Researcher: This site mixes acidic side chains with hydrophobic and neutral polar ones on a mostly helical surface. How does a nanobody cover the greasy parts without burying a charge that has no partner? The target is an HTH hxlR-type domain-containing protein from Bacteroidota, possibly just one domain of it.

Target: MSTYQRKTPLKNDCAIEKALHVISGKWKPAILSTLLQHNLRLKDIQQGLPEASKRALTQQLGEMLNDGLIQKKDFDVYPKRTEYSITPLGSKLVTVFESLTEFGENL

Starting nanobody: QVQLVESGGGLVQAGGSLRLSCAASGIVFRLNAMAWYRQDPGKQRALVARITSLGRTNYDDSVKGRFTISRDNAKNTVHLQMNSLKPEDTAVYYCNAEGQLIKWEYWGQGTQVTVSS

The two are predicted to dock like this:
């Protein structure tokens, strides 16, 4: 499993900057908003975001795992199954994304 | 588990009205645009009306002025008020929720609307 690394550390301890930092990324809002509704396998994410390279998806999933927003479960079954799901911390994003959607619709 | 359950279809005389309802569960309703589609035998589903989370609407030209889509975010429901119905409005109507990933749309099982002359 590749280890994710942030290019830029957080500049200060501002709460809104921290929040924006962990949800920022080309694919993160789409992945997170969907995970708020149901679990996803990597292939489901790839099929739903065909413009995204596997490398970019894996990198952003790793960042969200490291930030504690999502979790990964490997099932020891045949064929092997890995699912991503939202964590209790990540689930707090429901109201955040509802507000962002409302704001975006006014632009 | 995502479920969209339609109701309110049936048989109505031309010139009459019907109100379709769709109850959504298992989604974060306010994150989805909602829509009604229709399907004629042998054809692809066609958009009838769409409503965004802020209530902005789009209608197929053939139903403008006759149909009204609305949503109730507190009850997780979307409605289609169908007035001045014509026999050509006869179809199966499907509730749709438009997800964030391109390939993930959520669909109901459909409700039959039949308009007799």
């Amino acid at each position: 499993m590749s280890t994710y690394q942030r290019k830029t550390p957080l500049k200060n301890d501002c709460a809104i900057e921290k929040a924006l930092h962990v949800i920022s990324g080309k694919w993160k809002p789409a992945i997170l908003s969907t995970l708020l509704q149901h679990n996803l396998r990597l292939k489901d994410i790839q099929q739903g975001l065909p413009e995204a390279s596997k490398r970019a998806l894996t990198q952003q999933l790793g960042e969200m795992l490291n930030d504690g927003l999502i979790q990964k479960k490997d099932f020891d079954v045949y064929p092997k199954r890995t699912e991503y799901s939202i964590t209790p911390l990540g689930s707090k994003l429901v109201t955040v994304f509802e507000s962002l959607t409302e704001f975006g619709e006014n632009l | 588990q995502v479920q969209l359950v339609e109701s309110g279809g049936g048989l109505v005389q031309a010139g009459g009205s019907l109100r379709l309802s769709c109850a959504a569960s298992g989604i974060v309703f306010r994150l989805n645009a909602m829509a009604w589609y229709r399907q004629d035998p042998g054809k692809q589903r066609a958009l009838v009306a769409r409503i965004t989370s802020l209530g902005r609407t789009n209608y197929d030209d053939s139903v403008k002025g006759r149909f009204t889509i609305s949503r109730d975010n507190a009850k997780n429901t979307v409605h289609l008020q169908m007035n001045s119905l014509k026999p050509e409005d006869t179809a199966v109507y499907y509730c749709n929720a438009e997800g964030q990933l391109i390939k993930w749309e959520y669909w109901g099982q459909g409700t039959q609307v039949t308009v007799s002359s």

Modeller: Every structure and outcome here is computed, and none is measured. Numbering runs sequentially along each chain, with no antibody scheme. The starting design is the current lead until another beats it, and each design is made from and compared with the lead.

Researcher: What happens with R30S, L31S and T52D together?

Modeller: That design comes out far behind in the prediction. In CDR1, R30 had a salt bridge to target E102, and L31 lay against target F97 and E98. In CDR2, T52 hydrogen-bonded to target E105. No reliable pose remains. Lost charge pairing, lost hydrophobic cover and an acid beside a glutamate are all plausible causes, but this design cannot separate them.

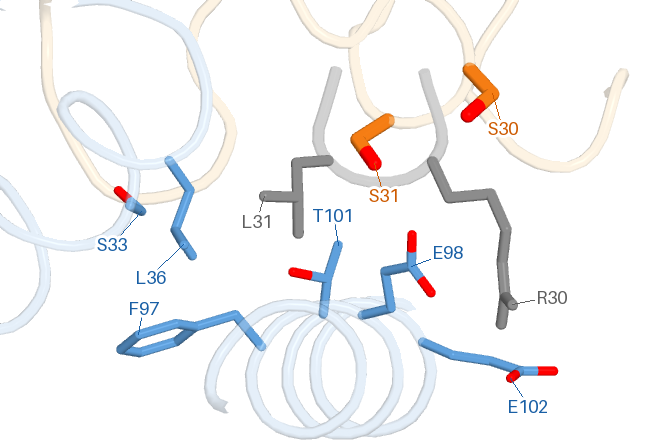
R30S and L31S near target F97, E98 and E102, with old side chains gray, new ones orange and target residues blue. These views use one predicted model apiece and draw its polar contacts as dashes; a bond that most other predictions lack is treated as absent in the text.

Researcher: And N32D, in CDR1?

Modeller: It is a poorer predicted binder, with no dependable pose. N32 hydrogen-bonded to target Q37. Aspartate has a similar shape, but its side chain cannot donate a hydrogen bond and brings a negative charge, and either could hurt here.

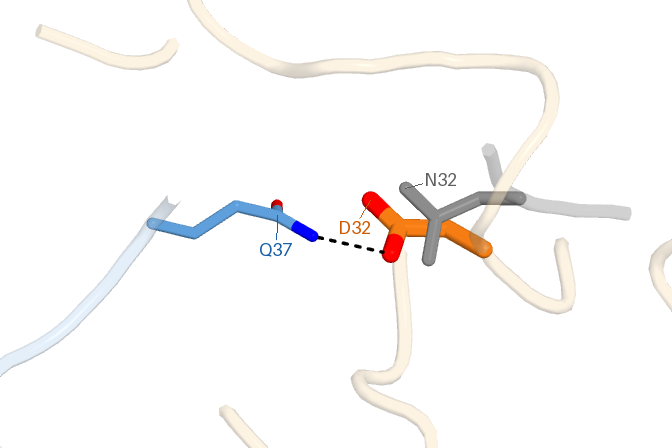
N32D beside target Q37.

Researcher: What about S53R, in CDR2?

Modeller: It falls behind in the prediction. S53 hydrogen-bonded to target E105 through both backbone and side chain, whereas the arginine design has no trustworthy placement. A positive charge looks attractive near glutamates, but it may not reproduce the serine's close-range geometry.

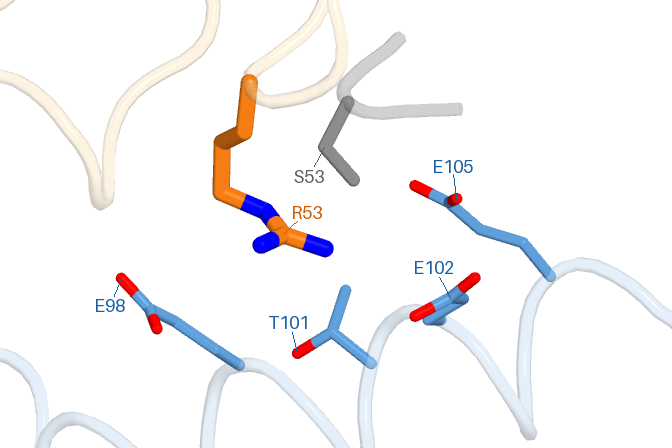
S53R near target E102 and E105.

Researcher: How does L31E fare?

Modeller: It is a much poorer predicted binder, and its pose is uncertain. A carboxylate replaces the leucine that touched target F97 and E98. It is probably costly to strip of water beside an aromatic ring, and likely repelled by the glutamate.

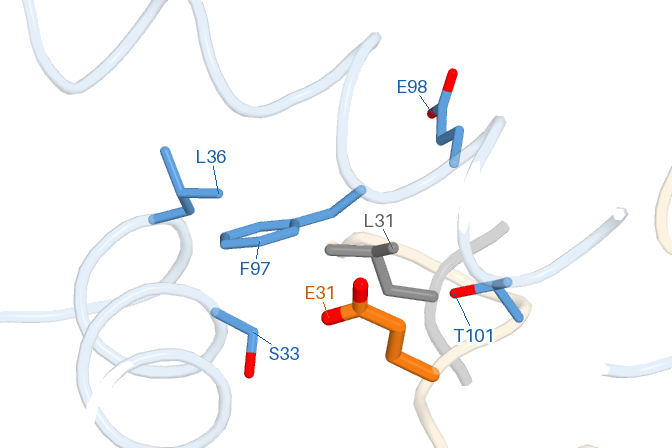
L31E near target F97 and E98.

Researcher: What does L54W do in CDR2?

Modeller: It comes out about level in the prediction. L54 touched target E102 and E105, with a backbone hydrogen bond to E105; tryptophan only rests against E105. The binder's R30 salt bridge, S53 side-chain bond and Y106 packing also go. The contacts don't explain why these losses cost so little.

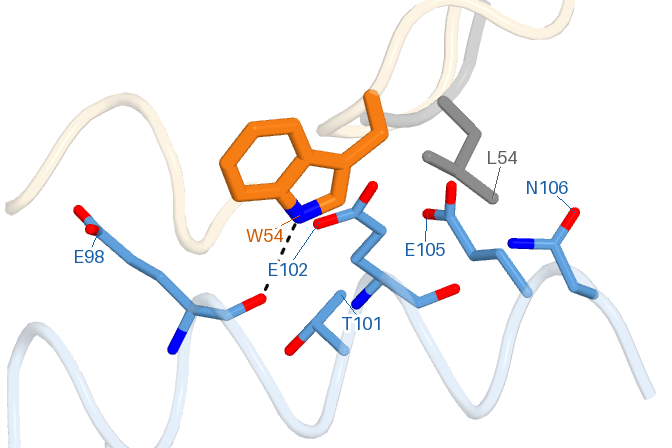
L54W near target E102 and E105.

Researcher: And I27T, in CDR1?

Modeller: Predicted binding is essentially unchanged. I27 only grazed target Q37. Threonine hydrogen-bonds to it, but the binder's N32 loses its own bond to that glutamine, so this looks like an exchange of partners.

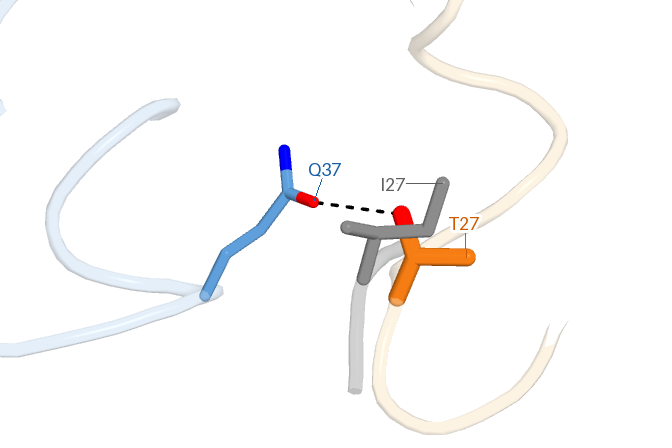
I27T beside target Q37.

Researcher: What about L101G, in CDR3?

Modeller: It comes out ahead in the prediction and becomes the current lead. The leucine lay against target A30, T34, G48 and L49, while glycine just brushes A30 and L49. Lost contact doesn't explain a gain. Possibly the extra room or backbone freedom lets the loop settle better.

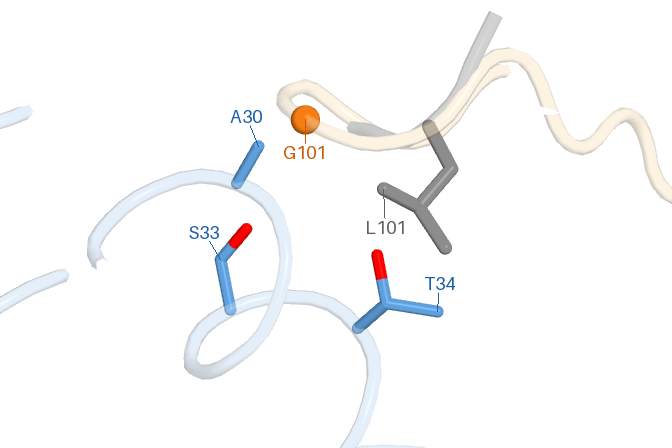
L101G near target A30, S33 and T34, with the old binder overlaid on the new pose.

Researcher: With that glycine carried forward, what does Q100R do?

Modeller: It is a poorer predicted binder. Q100, in CDR3, hydrogen-bonded to target T101. Arginine leans against T101 instead and makes a backbone bond to target T34. The binder's R30 gains a salt bridge to target E98, but V28 loses packing with target Q37 and S53 its backbone bond to target E105. Those losses may outweigh the gains.

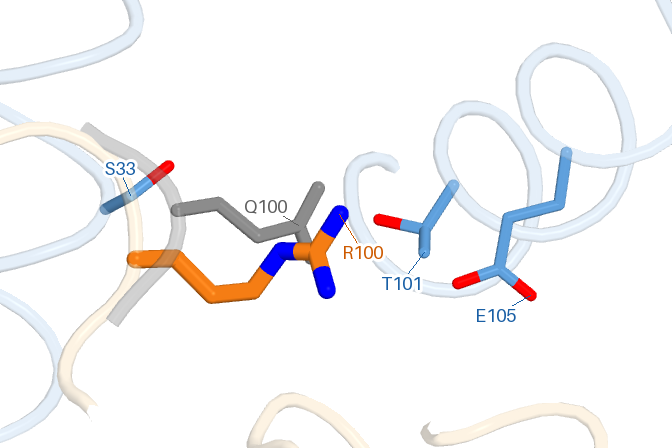
Q100R near target S33, T101 and E105.

Researcher: How about V28T, in CDR1?

Modeller: The prediction puts it behind the lead. V28 nestled against target L36, Q37 and V94, with a backbone bond to Q37. Threonine keeps that bond and the V94 contact, but trades the other packing for a hydrogen bond to the L36 backbone. The patch seems to prefer a methyl to a hydroxyl.

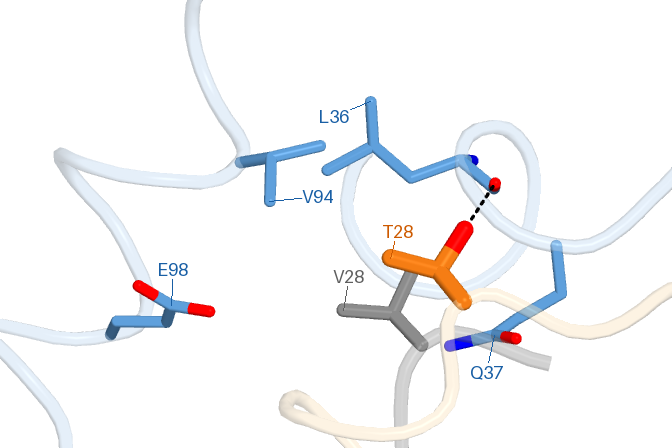
V28T among target L36, Q37 and V94.

Researcher: And V28I?

Modeller: That one is level in the prediction. Isoleucine touches the same target residues, L36, Q37 and V94, and keeps the backbone bond. This fits a preference for hydrocarbon, with no evident reward for an extra carbon.

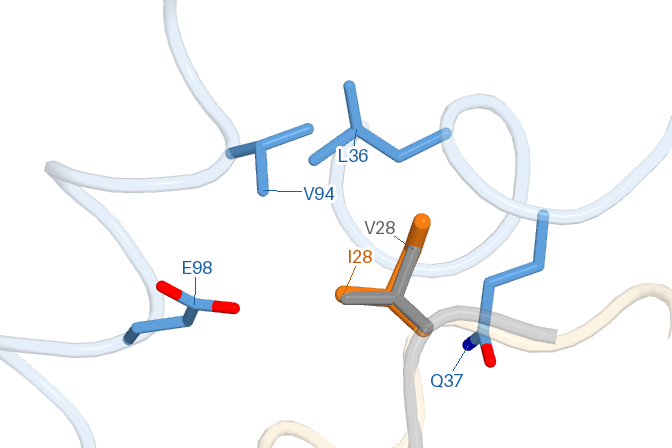
V28I among target L36, Q37 and V94.

Researcher: What happens with Y106R, in CDR3?

Modeller: It is neither a better nor a poorer predicted binder. The tyrosine lay against target H38 and hydrogen-bonded to it; arginine finds no lasting partner. Elsewhere, the binder's L31 gains target L36 and W104 loses target D44. The tyrosine's contacts appear dispensable.

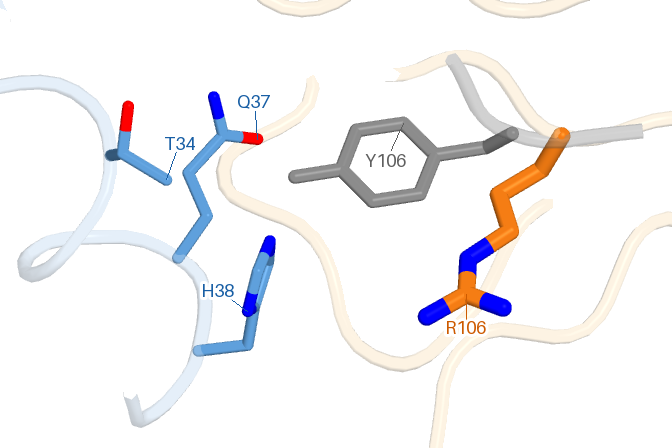
Y106R near target Q37 and H38.

Researcher: What does G101Q do?

Modeller: It comes out behind in the prediction. Glutamine presses against target A30, which glycine scarcely reached. Both leucine and glutamine make more contact here and fare worse than glycine, suggesting that the loop benefits from space or flexibility.

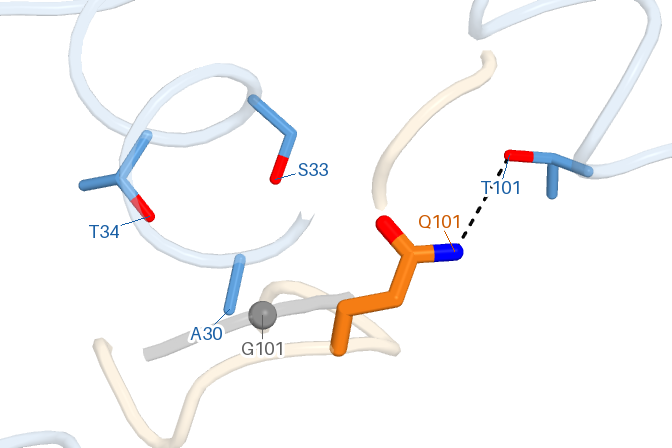
G101Q near target A30, S33 and T34.

Researcher: And L54V?

Modeller: This is a better predicted binder and takes over as the current lead. Valine still touches target E102 and E105, though the backbone bond to E105 is absent in this model. The binder's R30 gains a salt bridge to target E98. A compact side chain may let the neighbouring loops sit better, whereas tryptophan's bulk brought no gain.

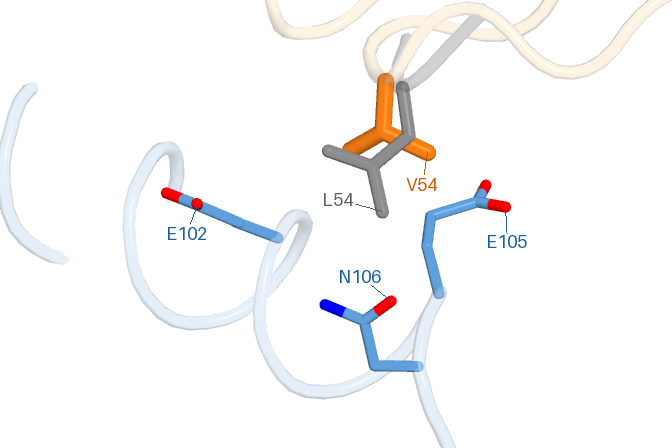
L54V near target E102, E105 and N106.

Researcher: With V54 in place, what about S53Y?

Modeller: It ties with the lead in the prediction. In this lead, S53 has only glancing contact with target T101 and E105, and tyrosine lies against both without benefit. Since a ring fits, size alone may not explain the arginine result, although the background differs.

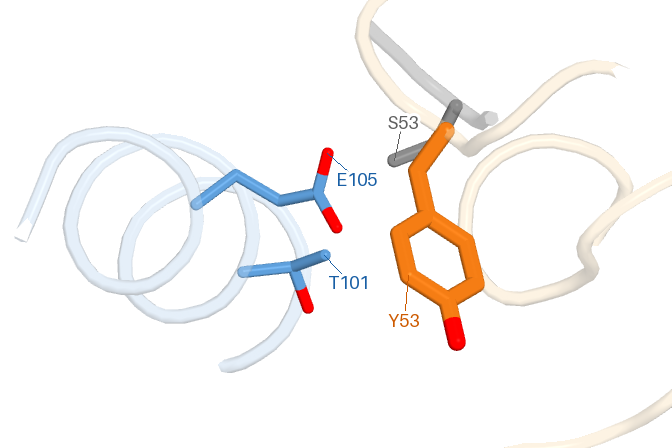
S53Y near target T101 and E105.

Researcher: How does G99D fare in CDR3?

Modeller: It moves ahead in the prediction, making it the current lead. Glycine hardly reached target Q37; aspartate sits against target T34 and hydrogen-bonds to it. The binder's Q100 switches its bond from target T101 to E105. Its I102 gains a backbone bond to T34 and contact with target L40 while leaving target I31, and W104 loses a bond to target H38. A carboxylate suits a hydroxyl partner, and the rearranged loop may share the credit.

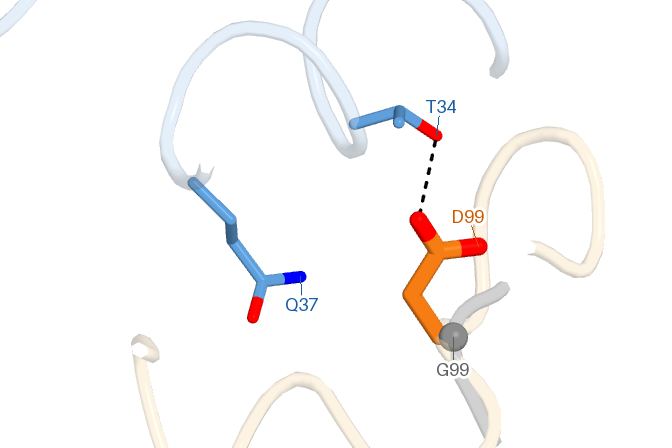
G99D near target T34 and Q37.

Researcher: What does Q100R do with D99 present?

Modeller: The prediction has it about even. Q100 touched target T101 and hydrogen-bonded to E105, and arginine replaces these with a salt bridge to E105. The same mutation came out behind earlier, so its effect apparently depends on the surrounding loop.

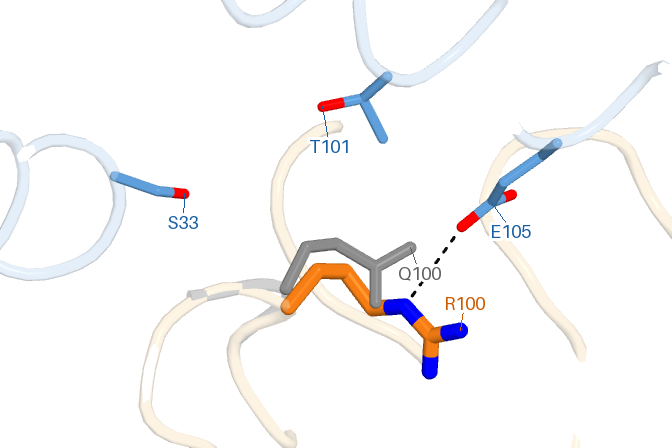
Q100R near target T101 and E105.

Researcher: And L31F?

Modeller: Predicted binding stays about the same. Phenylalanine keeps leucine's contacts with target L36, F97 and E98 and adds S33 and Q37. The binder's D99 and Q100 gain hydrogen bonds, but R30 loses packing with E98. V54 loses target E102 and the backbone bond to E105 that it has in this lead. Gains and losses may cancel.

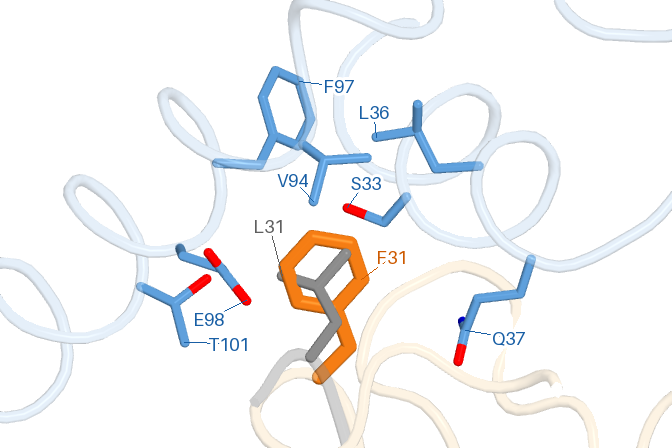
L31F among target L36, Q37, F97 and E98.

Researcher: What about V28I, T52V and N58D together?

Modeller: The combination is a better predicted binder and becomes the current lead. I28 keeps valine's contacts with target Q37 and E98 and also reaches L36 and V94. V52 rests against target E105 where threonine hydrogen-bonded. Position 58, in CDR2, has no persistent contact before or after. The binder's S53 moves its side-chain bond from E105 to target E102, L31 gains Q37, and Y106 leaves target H38. No single mutation can be credited, and V28I alone was neutral in an earlier lead.

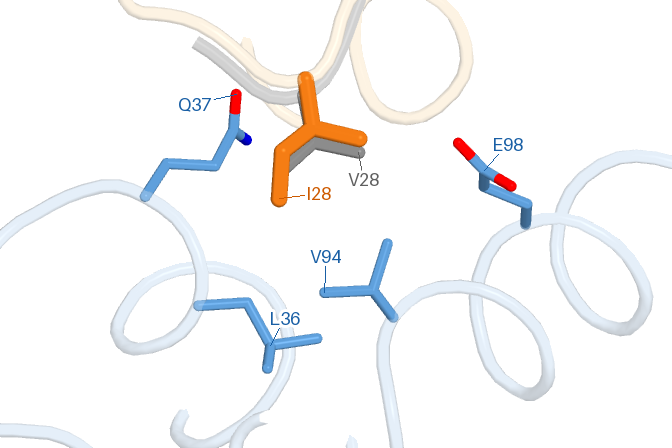
V28I among target L36, Q37, V94 and E98.

Researcher: And I102K, in CDR3?

Modeller: It comes out far behind in the prediction. I102 sat among target A30, T34, L40, G48 and L49, with a backbone bond to T34, and lysine holds none of these. The binder's K103 picks up target L49 and a salt bridge to E51, but L31 loses target L36 and S53 loses target E102. A charge in this largely nonpolar hollow probably dislodges the loop.

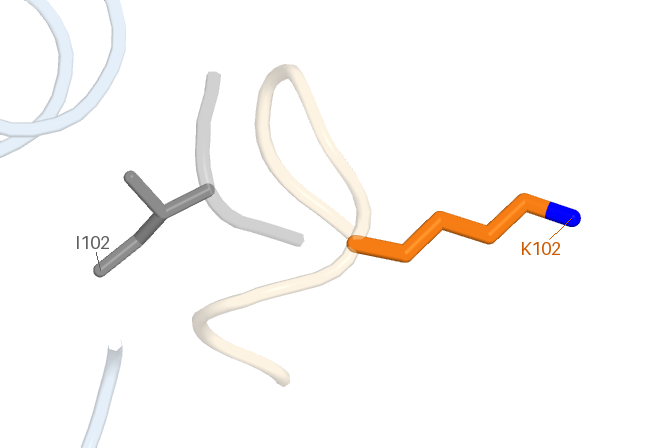
I102K, with the old binder overlaid on the new pose.

Researcher: Which design is best overall?

Modeller: The one carrying V28I, T52V, L54V, N58D, G99D and L101G. It is a far better predicted binder than the start, with a confidently modelled interface.

Final nanobody: QVQLVESGGGLVQAGGSLRLSCAASGIIFRLNAMAWYRQDPGKQRALVARIVSVGRTDYDDSVKGRFTISRDNAKNTVHLQMNSLKPEDTAVYYCNAEDQGIKWEYWGQGTQVTVSS

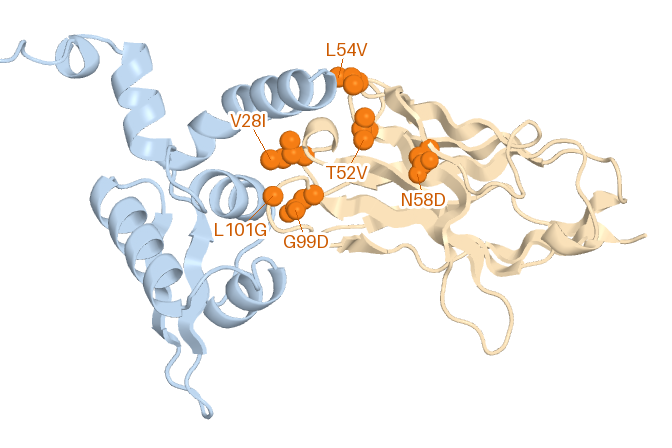
The final complex, with the target pale blue, the binder pale orange and side chains that differ from the start as orange spheres.

Researcher: So what does this target want from a binder?

Modeller: The predictions favor hydrophobic side chains on two patches. Around target L36, V94 and F97, that means valine or isoleucine at binder position 28 and leucine or phenylalanine at 31. In the hollow by target A30, L40 and L49, it means isoleucine at 102, with glycine beside it at 101.

They also favor matched polar partners: binder N32 for target Q37, and D99 for target T34. Along the target's acidic helix, the best model pairs binder R30 with E102 and gathers V52, S53, V54, R56 and Q100 around E105, partly through backbone bonds. Compact valine is preferred at 54.

They disfavor charge at binder positions 31, 32 and 102, a hydroxyl at 28, and long side chains at 101. Arginine at 53 or 100 brings no predicted gain despite the nearby glutamates, and extra contact alone is no assurance of a better design.